Mutations in a minibinder against a phage protein

Target, a phage protein or one domain of it: MSEYIDLLISGNDLVLDPARQPLLVSDRASIAQDIAHMIRESGLLVTLVAERDRMRQRDCIQQMELLVEADERLVPGTAEINQVSPGQYLVTATTVKFGRVEVNL

Starting binder, 72 residues: SIYRLHRLLREYFRVIYRGQHDPDYHPATALLRFIITDLKRLKVEFGKLGKTNEVEVIEQFVRQAIQIIKNN

In silico complex, binder last:
Amino acid sequence: MSEYIDLLISGNDLVLDPARQPLLVSDRASIAQDIAHMIRESGLLVTLVAERDRMRQRDCIQQMELLVEADERLVPGTAEINQVSPGQYLVTATTVKFGRVEVNL
Amino acid sequence: SIYRLHRLLREYFRVIYRGQHDPDYHPATALLRFIITDLKRLKVEFGKLGKTNEVEVIEQFVRQAIQIIKNN
């Protein structure tokens, strides 16, 4: 039995199989989905993408890292948010049981 | 927001799923009754948004939660 089981959400839609049963994600993928959804729910990503002042961008990233660090399934101090291209950000962290996760925002 | 509605749905699913599959996990009847009530509210909210898959799955989850209560 996988330890972390969750519903798959894709493009703001619950995904069903042909039998009309919800698709599931597990373990590392479940944690990654939780992180992405928590950040999107916070509104911080919208703020970060719109911000041009480097100090305010840094503050926004710090706030996002604090949100991610609250997840007890992650190794403390491992959450980082990095810009990979204009308007595109990547969250990386190490889970306690399932290794490293990478989450495209 | 849609993200909050999906977060609640996922949280309730995790309780129900664990209650069905983990022999060492016994969610309290009061918790399951709260979840059933809130799932019915979420069904209305997802219905307003045209989220048909979510509505259908919520109906399944309510039945599953009721069955857990009956088995305890």

The target site combines hydrophobic loop residues (I5, L7, I9, L14, L16, P22, L24) with acidic side chains in loops (D6, D13) and in helical structure (D34, E41). The binder meets it with helix 1, helix 3 and the loop before helix 3. All structures and binding effects described here come from computation, not measurement. Each variant is made from, and compared with, the working design, meaning the best so far. Mutations always refer to the binder.

1. K40R in helix 2 and I68L in helix 3 alter residues with no lasting target contact. The predicted effect is strongly positive, and both enter the working design. Neither new residue engages the target, but binder Y3 gains contact with target H37, and binder R4 forms a salt bridge with target E41. The benefit may be indirect, perhaps through helix stability or packing.

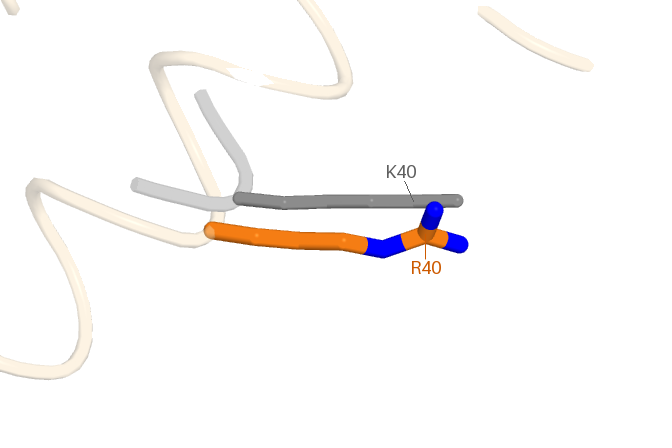
K40R, with the old side chain gray and the new one orange; target residues, blue in close-ups, are too distant to appear here. These views use one predicted model apiece and draw its polar contacts as dashes; only those that persist from model to model count as bonds in the text.

2. E54L replaces a glutamate that hydrogen-bonds to the target L14 backbone near the like-charged D13, and F61M replaces a ring resting on target L7 and P22. The variant is predicted to bind much more weakly. L54 contacts target D13 and L14, while M61 loses touch with the target. The lost L14 hydrogen bond or ring packing may outweigh any relief of charge repulsion.

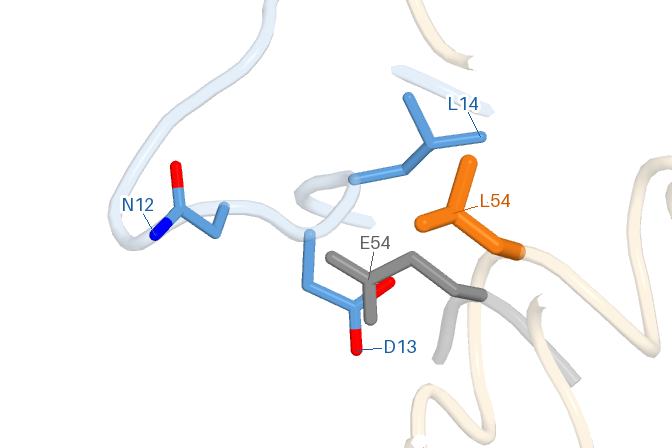
E54L beside target N12, D13 and L14.

3. Y3D removes a ring lying against target N12, H37, R40 and E41, and E54M removes the glutamate bonded to the target L14 backbone. A large predicted loss follows, and the binder cannot be placed reliably. An aspartate would cover less surface than tyrosine and could repel target E41, though either mutation may be responsible.

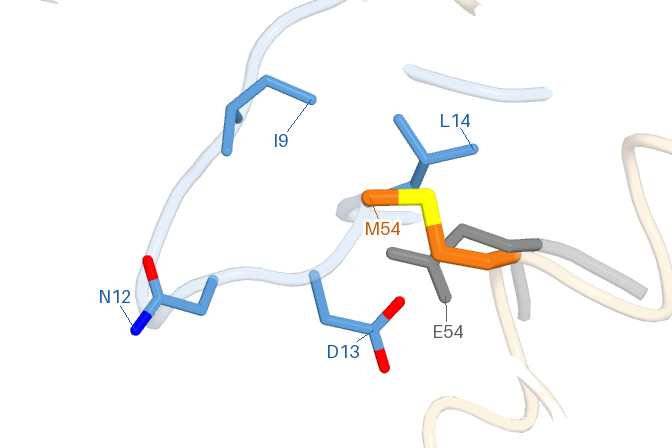
E54M with target I9, N12, D13 and L14.

4. Y3D is paired with R7N, changing both the tyrosine that packs against target E41 and an arginine that forms a salt bridge with it. This is a far poorer predicted binder, with no dependable binding geometry. Adding an acid while removing a base probably suits this acidic patch badly.

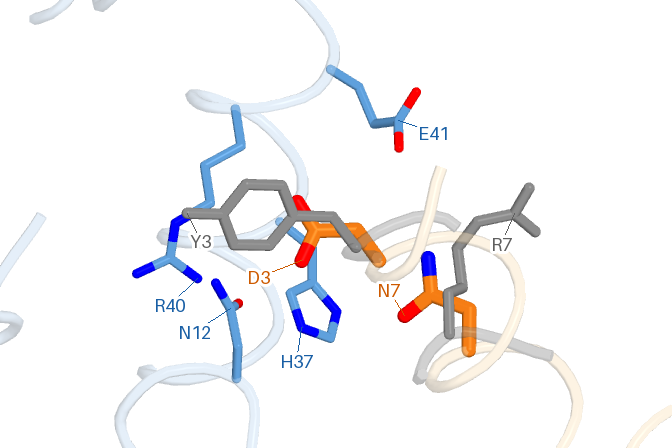
Y3D and R7N near target N12, H37, R40 and E41.

5. Y3K replaces the same tyrosine, while K51S shortens a loop lysine that pairs with target D13 and bonds to the N12 backbone. Together they are predicted to impair binding severely, leaving the complex uncertain. A positive charge near target E41 apparently cannot make up for losing the ring and the loop contacts together.

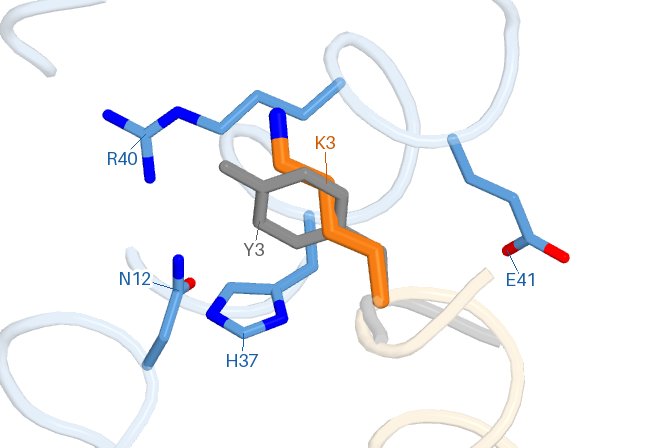
Y3K, overlaid on the working design's pose, with target N12, H37, R40 and E41.

6. R7Y changes the arginine paired with target E41, and V57L enlarges a valine seated against target L14 and P22. The predicted effect is strongly negative, and no reliable arrangement emerges. Tyrosine cannot preserve the salt bridge, and leucine may fit poorly in the valine's space.

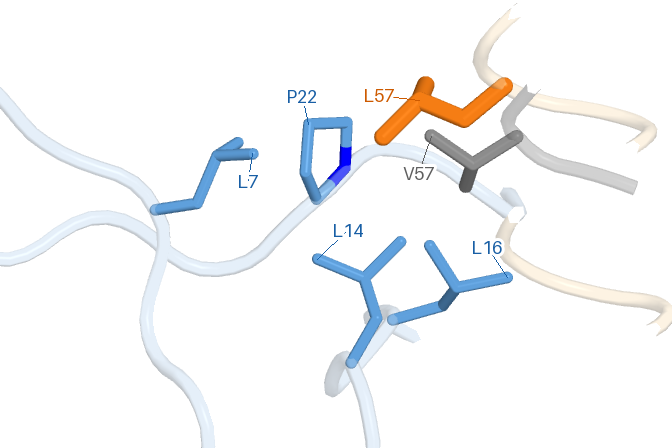
V57L among target L7, L14, L16 and P22.

7. L9R and R10Y alter neighbours that both touch target L7, with R10 also forming salt bridges to target D6 and D34. Predicted binding is much weaker, and the binder's position is unresolved. The pair plausibly puts charge against a hydrophobic surface while withdrawing it from the acids.

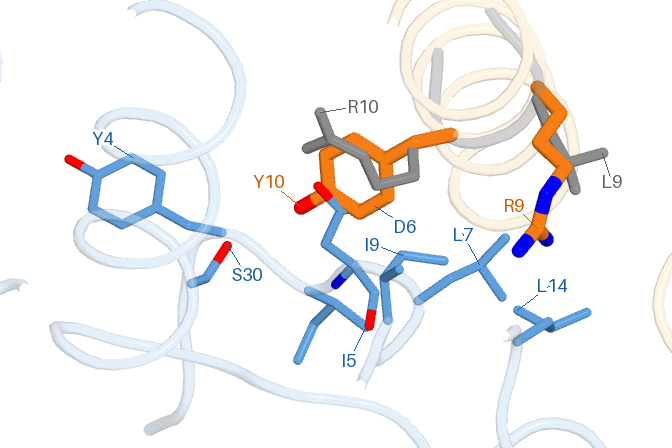
L9R and R10Y, overlaid on the working design's pose, with target residues including D6, L7, I9 and L14.

8. R4H, R10Y and R14L remove arginines that between them pair with target E41, D6 and D34, while F13L removes a ring covering target I5, D6, L7 and L24. The result is a large predicted loss. The binder shifts, bringing Y10 against target L45 and V49, and binder L14 against target G87 and Q88. Losing so much charge pairing and aromatic packing probably frees helix 1 from its original site.

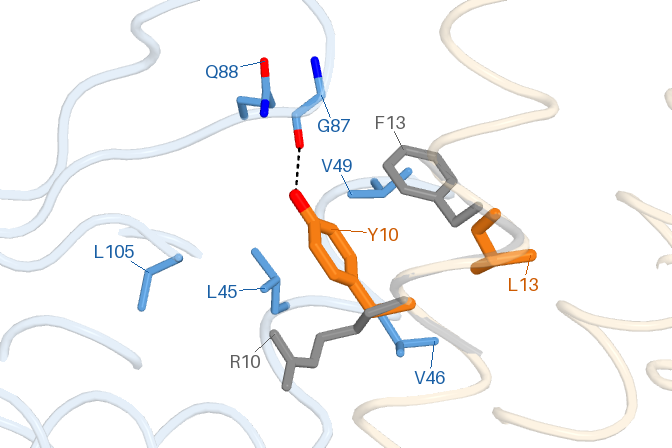
R10Y and F13L, with the previous binder overlaid on the new pose, near target L45, V46, V49, G87 and Q88.

9. R14K changes an arginine paired with target D6, and F61L replaces the ring touching target L7 and P22. The variant is predicted to bind more tightly and becomes the working design. K14 still lies against target D6, while L61 makes no persistent target contact. Binder R10, N53 and E54 gain packing with target I9, L14 and D13, respectively, so the interface may settle more closely. The ring at position 61 appears dispensable.

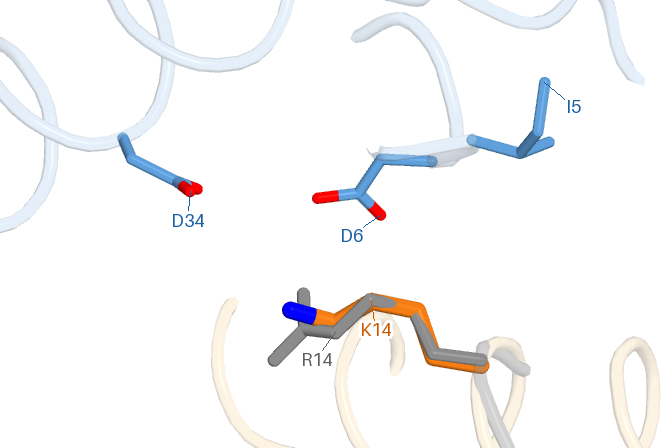
R14K beside target I5, D6 and D34.

10. L9R replaces a leucine touching target L7 and L14, and V57M lengthens the valine on target L14 and P22. The predicted effect is strongly negative, with no trustworthy model of the complex. Burying a charge, crowding the valine's position, or both could disrupt this hydrophobic patch.

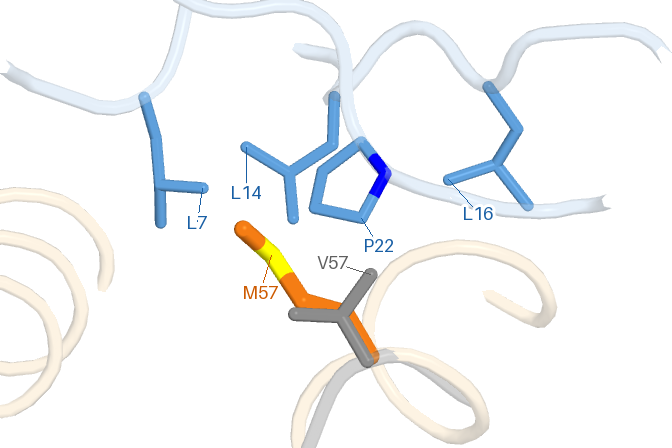
V57M, overlaid on the working design's pose, with target L7, L14, L16 and P22.

11. Y17I removes a ring resting on target I5, and N53E replaces an asparagine that touches target L16 and hydrogen-bonds to the L14 backbone. This is a much poorer predicted binder, and its placement is uncertain. Glutamate lacks asparagine's side-chain hydrogen-bond donor, and isoleucine may fall short of target I5.

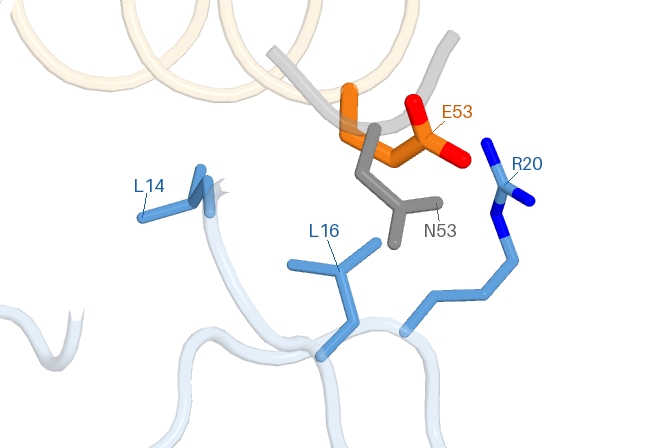
N53E near target L14, L16 and R20.

12. R7N and K51Q substitute neutral amides for residues paired with target E41 and D13, respectively. They are predicted to impair binding greatly. N7 hydrogen-bonds to target E41 and Q51 keeps the bond to the target N12 backbone, but both salt bridges disappear. Neutral hydrogen bonds seem insufficient at one or both positions.

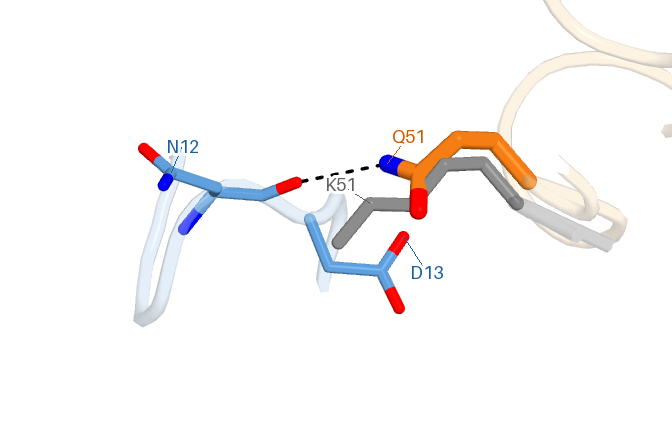
K51Q beside target N12 and D13.

13. L9E changes the leucine on target L7 and L14, and E54V changes the glutamate that touches target D13 and bonds to the L14 backbone. The predicted loss is large, and the binder finds no well-defined position. Likely costs are a charge against hydrophobic residues and the removal of a polar side chain at position 54.

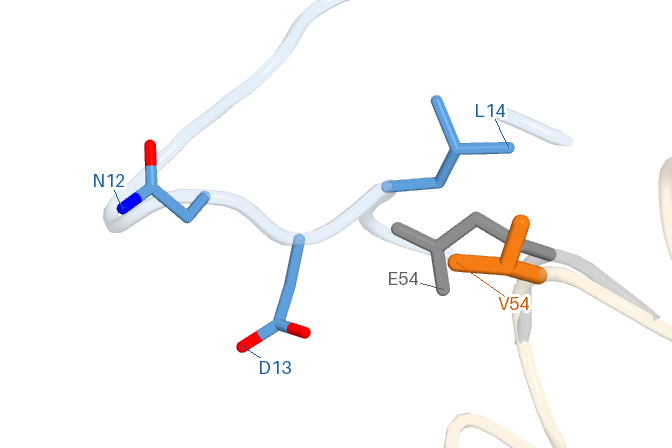
E54V, overlaid on the working design's pose, with target N12, D13 and L14.

14. E11N, Y12H, L31W and I66K span all three helices, at positions without sustained target contact. The predicted effect is positive, and all four join the working design. The new residues also stay out of the interface, so the contacts do not explain the gain, and no single mutation can be credited.

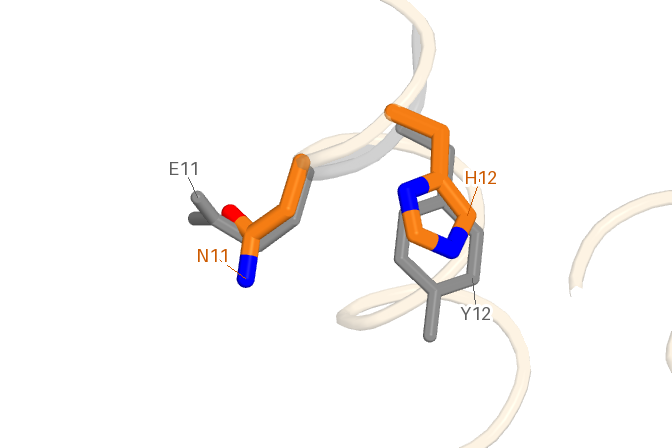
E11N and Y12H, with no target residue near enough to show.

15. E56H and Q60F replace two partners of target R20, the first forming a salt bridge and the second bonding to its backbone. Predicted binding is essentially unchanged, and the working design stands. H56 packs against target L16 and R20 and hydrogen-bonds to R20, while F60 only grazes target Q21. These contacts may roughly offset those lost.

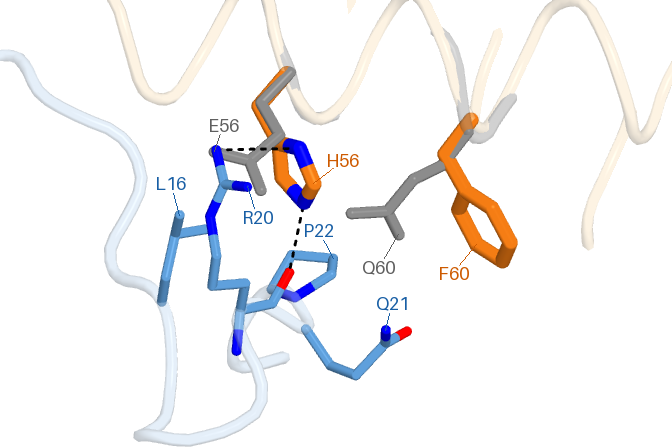
E56H and Q60F with target L16, R20, Q21 and P22.

16. Y3H changes the ring against target H37, R40 and E41, and H6D replaces a histidine lying on target I9 and N12. The variant is predicted to bind far more weakly, with no reliable orientation. A smaller ring at position 3 may pack less well, and an aspartate at position 6 would bring charge beside the hydrophobic target I9.

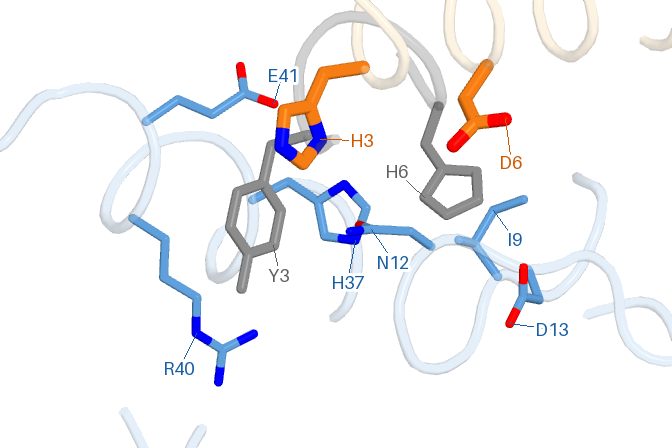
Y3H and H6D near target I9, N12, H37, R40 and E41.

17. K51M replaces the lysine that engages target D13 and the N12 backbone, and Q67E alters a residue outside the interface. The predicted effect is about neutral, and neither is kept. M51 packs against target D13, and binder Q60 gains a hydrogen bond to target Q21. The K51 salt bridge thus seems replaceable, which points tentatively to R7N as the greater cost in variant 12.

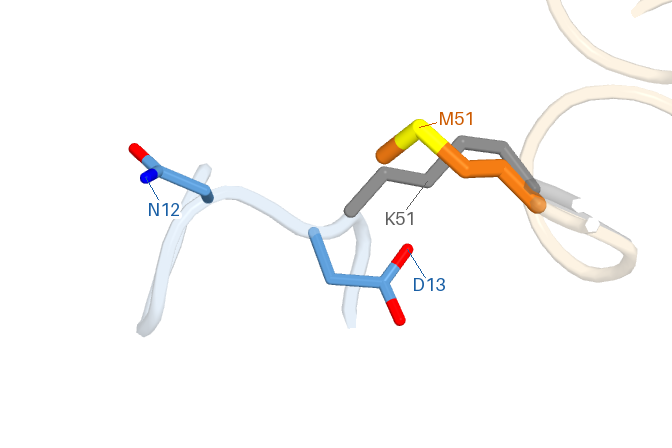
K51M beside target N12 and D13.

18. S1N changes a residue that only brushes target E41, while R40K, G47S and Q67E change positions with no stable target contact. There is no appreciable predicted gain or loss, so the working design is retained. N1 hydrogen-bonds to the target E41 backbone, but binder I2 loses contact with target N12, possibly an even trade.

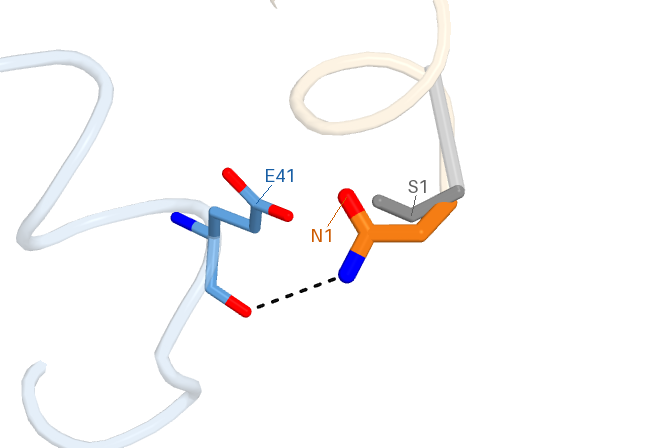
S1N beside target E41.

19. Y17F removes the hydroxyl from the ring on target I5, and R40L changes a binder residue away from the interface. Predicted binding stays about the same, and neither is carried forward. F17 packs against target I5 and L24, suggesting that the hydroxyl is unnecessary. Tolerance of both lysine and leucine at binder position 40 hints that I68L matters more in variant 1, although it is never tested alone.

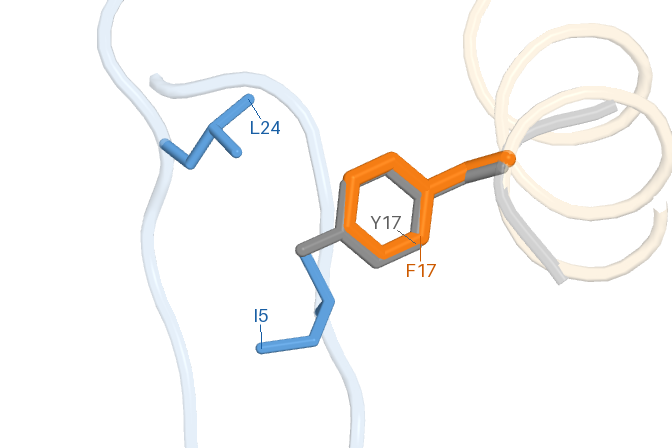
Y17F with target I5 and L24.

The best design overall is variant 14, a far better predicted binder than the start. It carries E11N, Y12H, R14K, L31W, K40R, F61L, I66K and I68L.

Final binder: SIYRLHRLLRNHFKVIYRGQHDPDYHPATAWLRFIITDLRRLKVEFGKLGKTNEVEVIEQLVRQAKQLIKNN

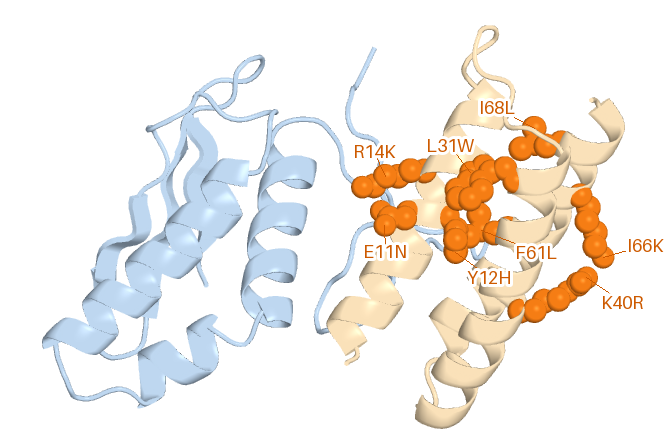
The final complex, with the target pale blue, the binder pale orange and side chains that differ from the start as orange spheres.

The predictions favor a helix 1 that offers positive charges to the target's acids and rings or hydrophobic side chains to the surfaces between them. Binder R7 pairs with target E41, R10 with target D6 and D34, and lysine or arginine at position 14 with target D6. Binder Y3 covers target H37, R40 and E41, H6 meets target I9 and N12, and L9 and F13 cover target L7. Either tyrosine or phenylalanine at position 17 serves against target I5. On helix 3, the favored arrangement has polar N53 and E54 bonding to the target L14 backbone, with a compact V57 against target L14 and P22.

Because mutations always come in groups, these individual preferences remain inferences. The predictions disfavor combinations that replace Y3, remove the charge at position 7 or 10, add charge at position 9, make position 54 hydrophobic or enlarge position 57. Acids at positions 6 and 53 are also suspect. Binder positions 51, 56 and 60 appear more adaptable. The predicted gains come from variants that preserve the central contacts and make conservative changes beside them or alter positions outside the interface.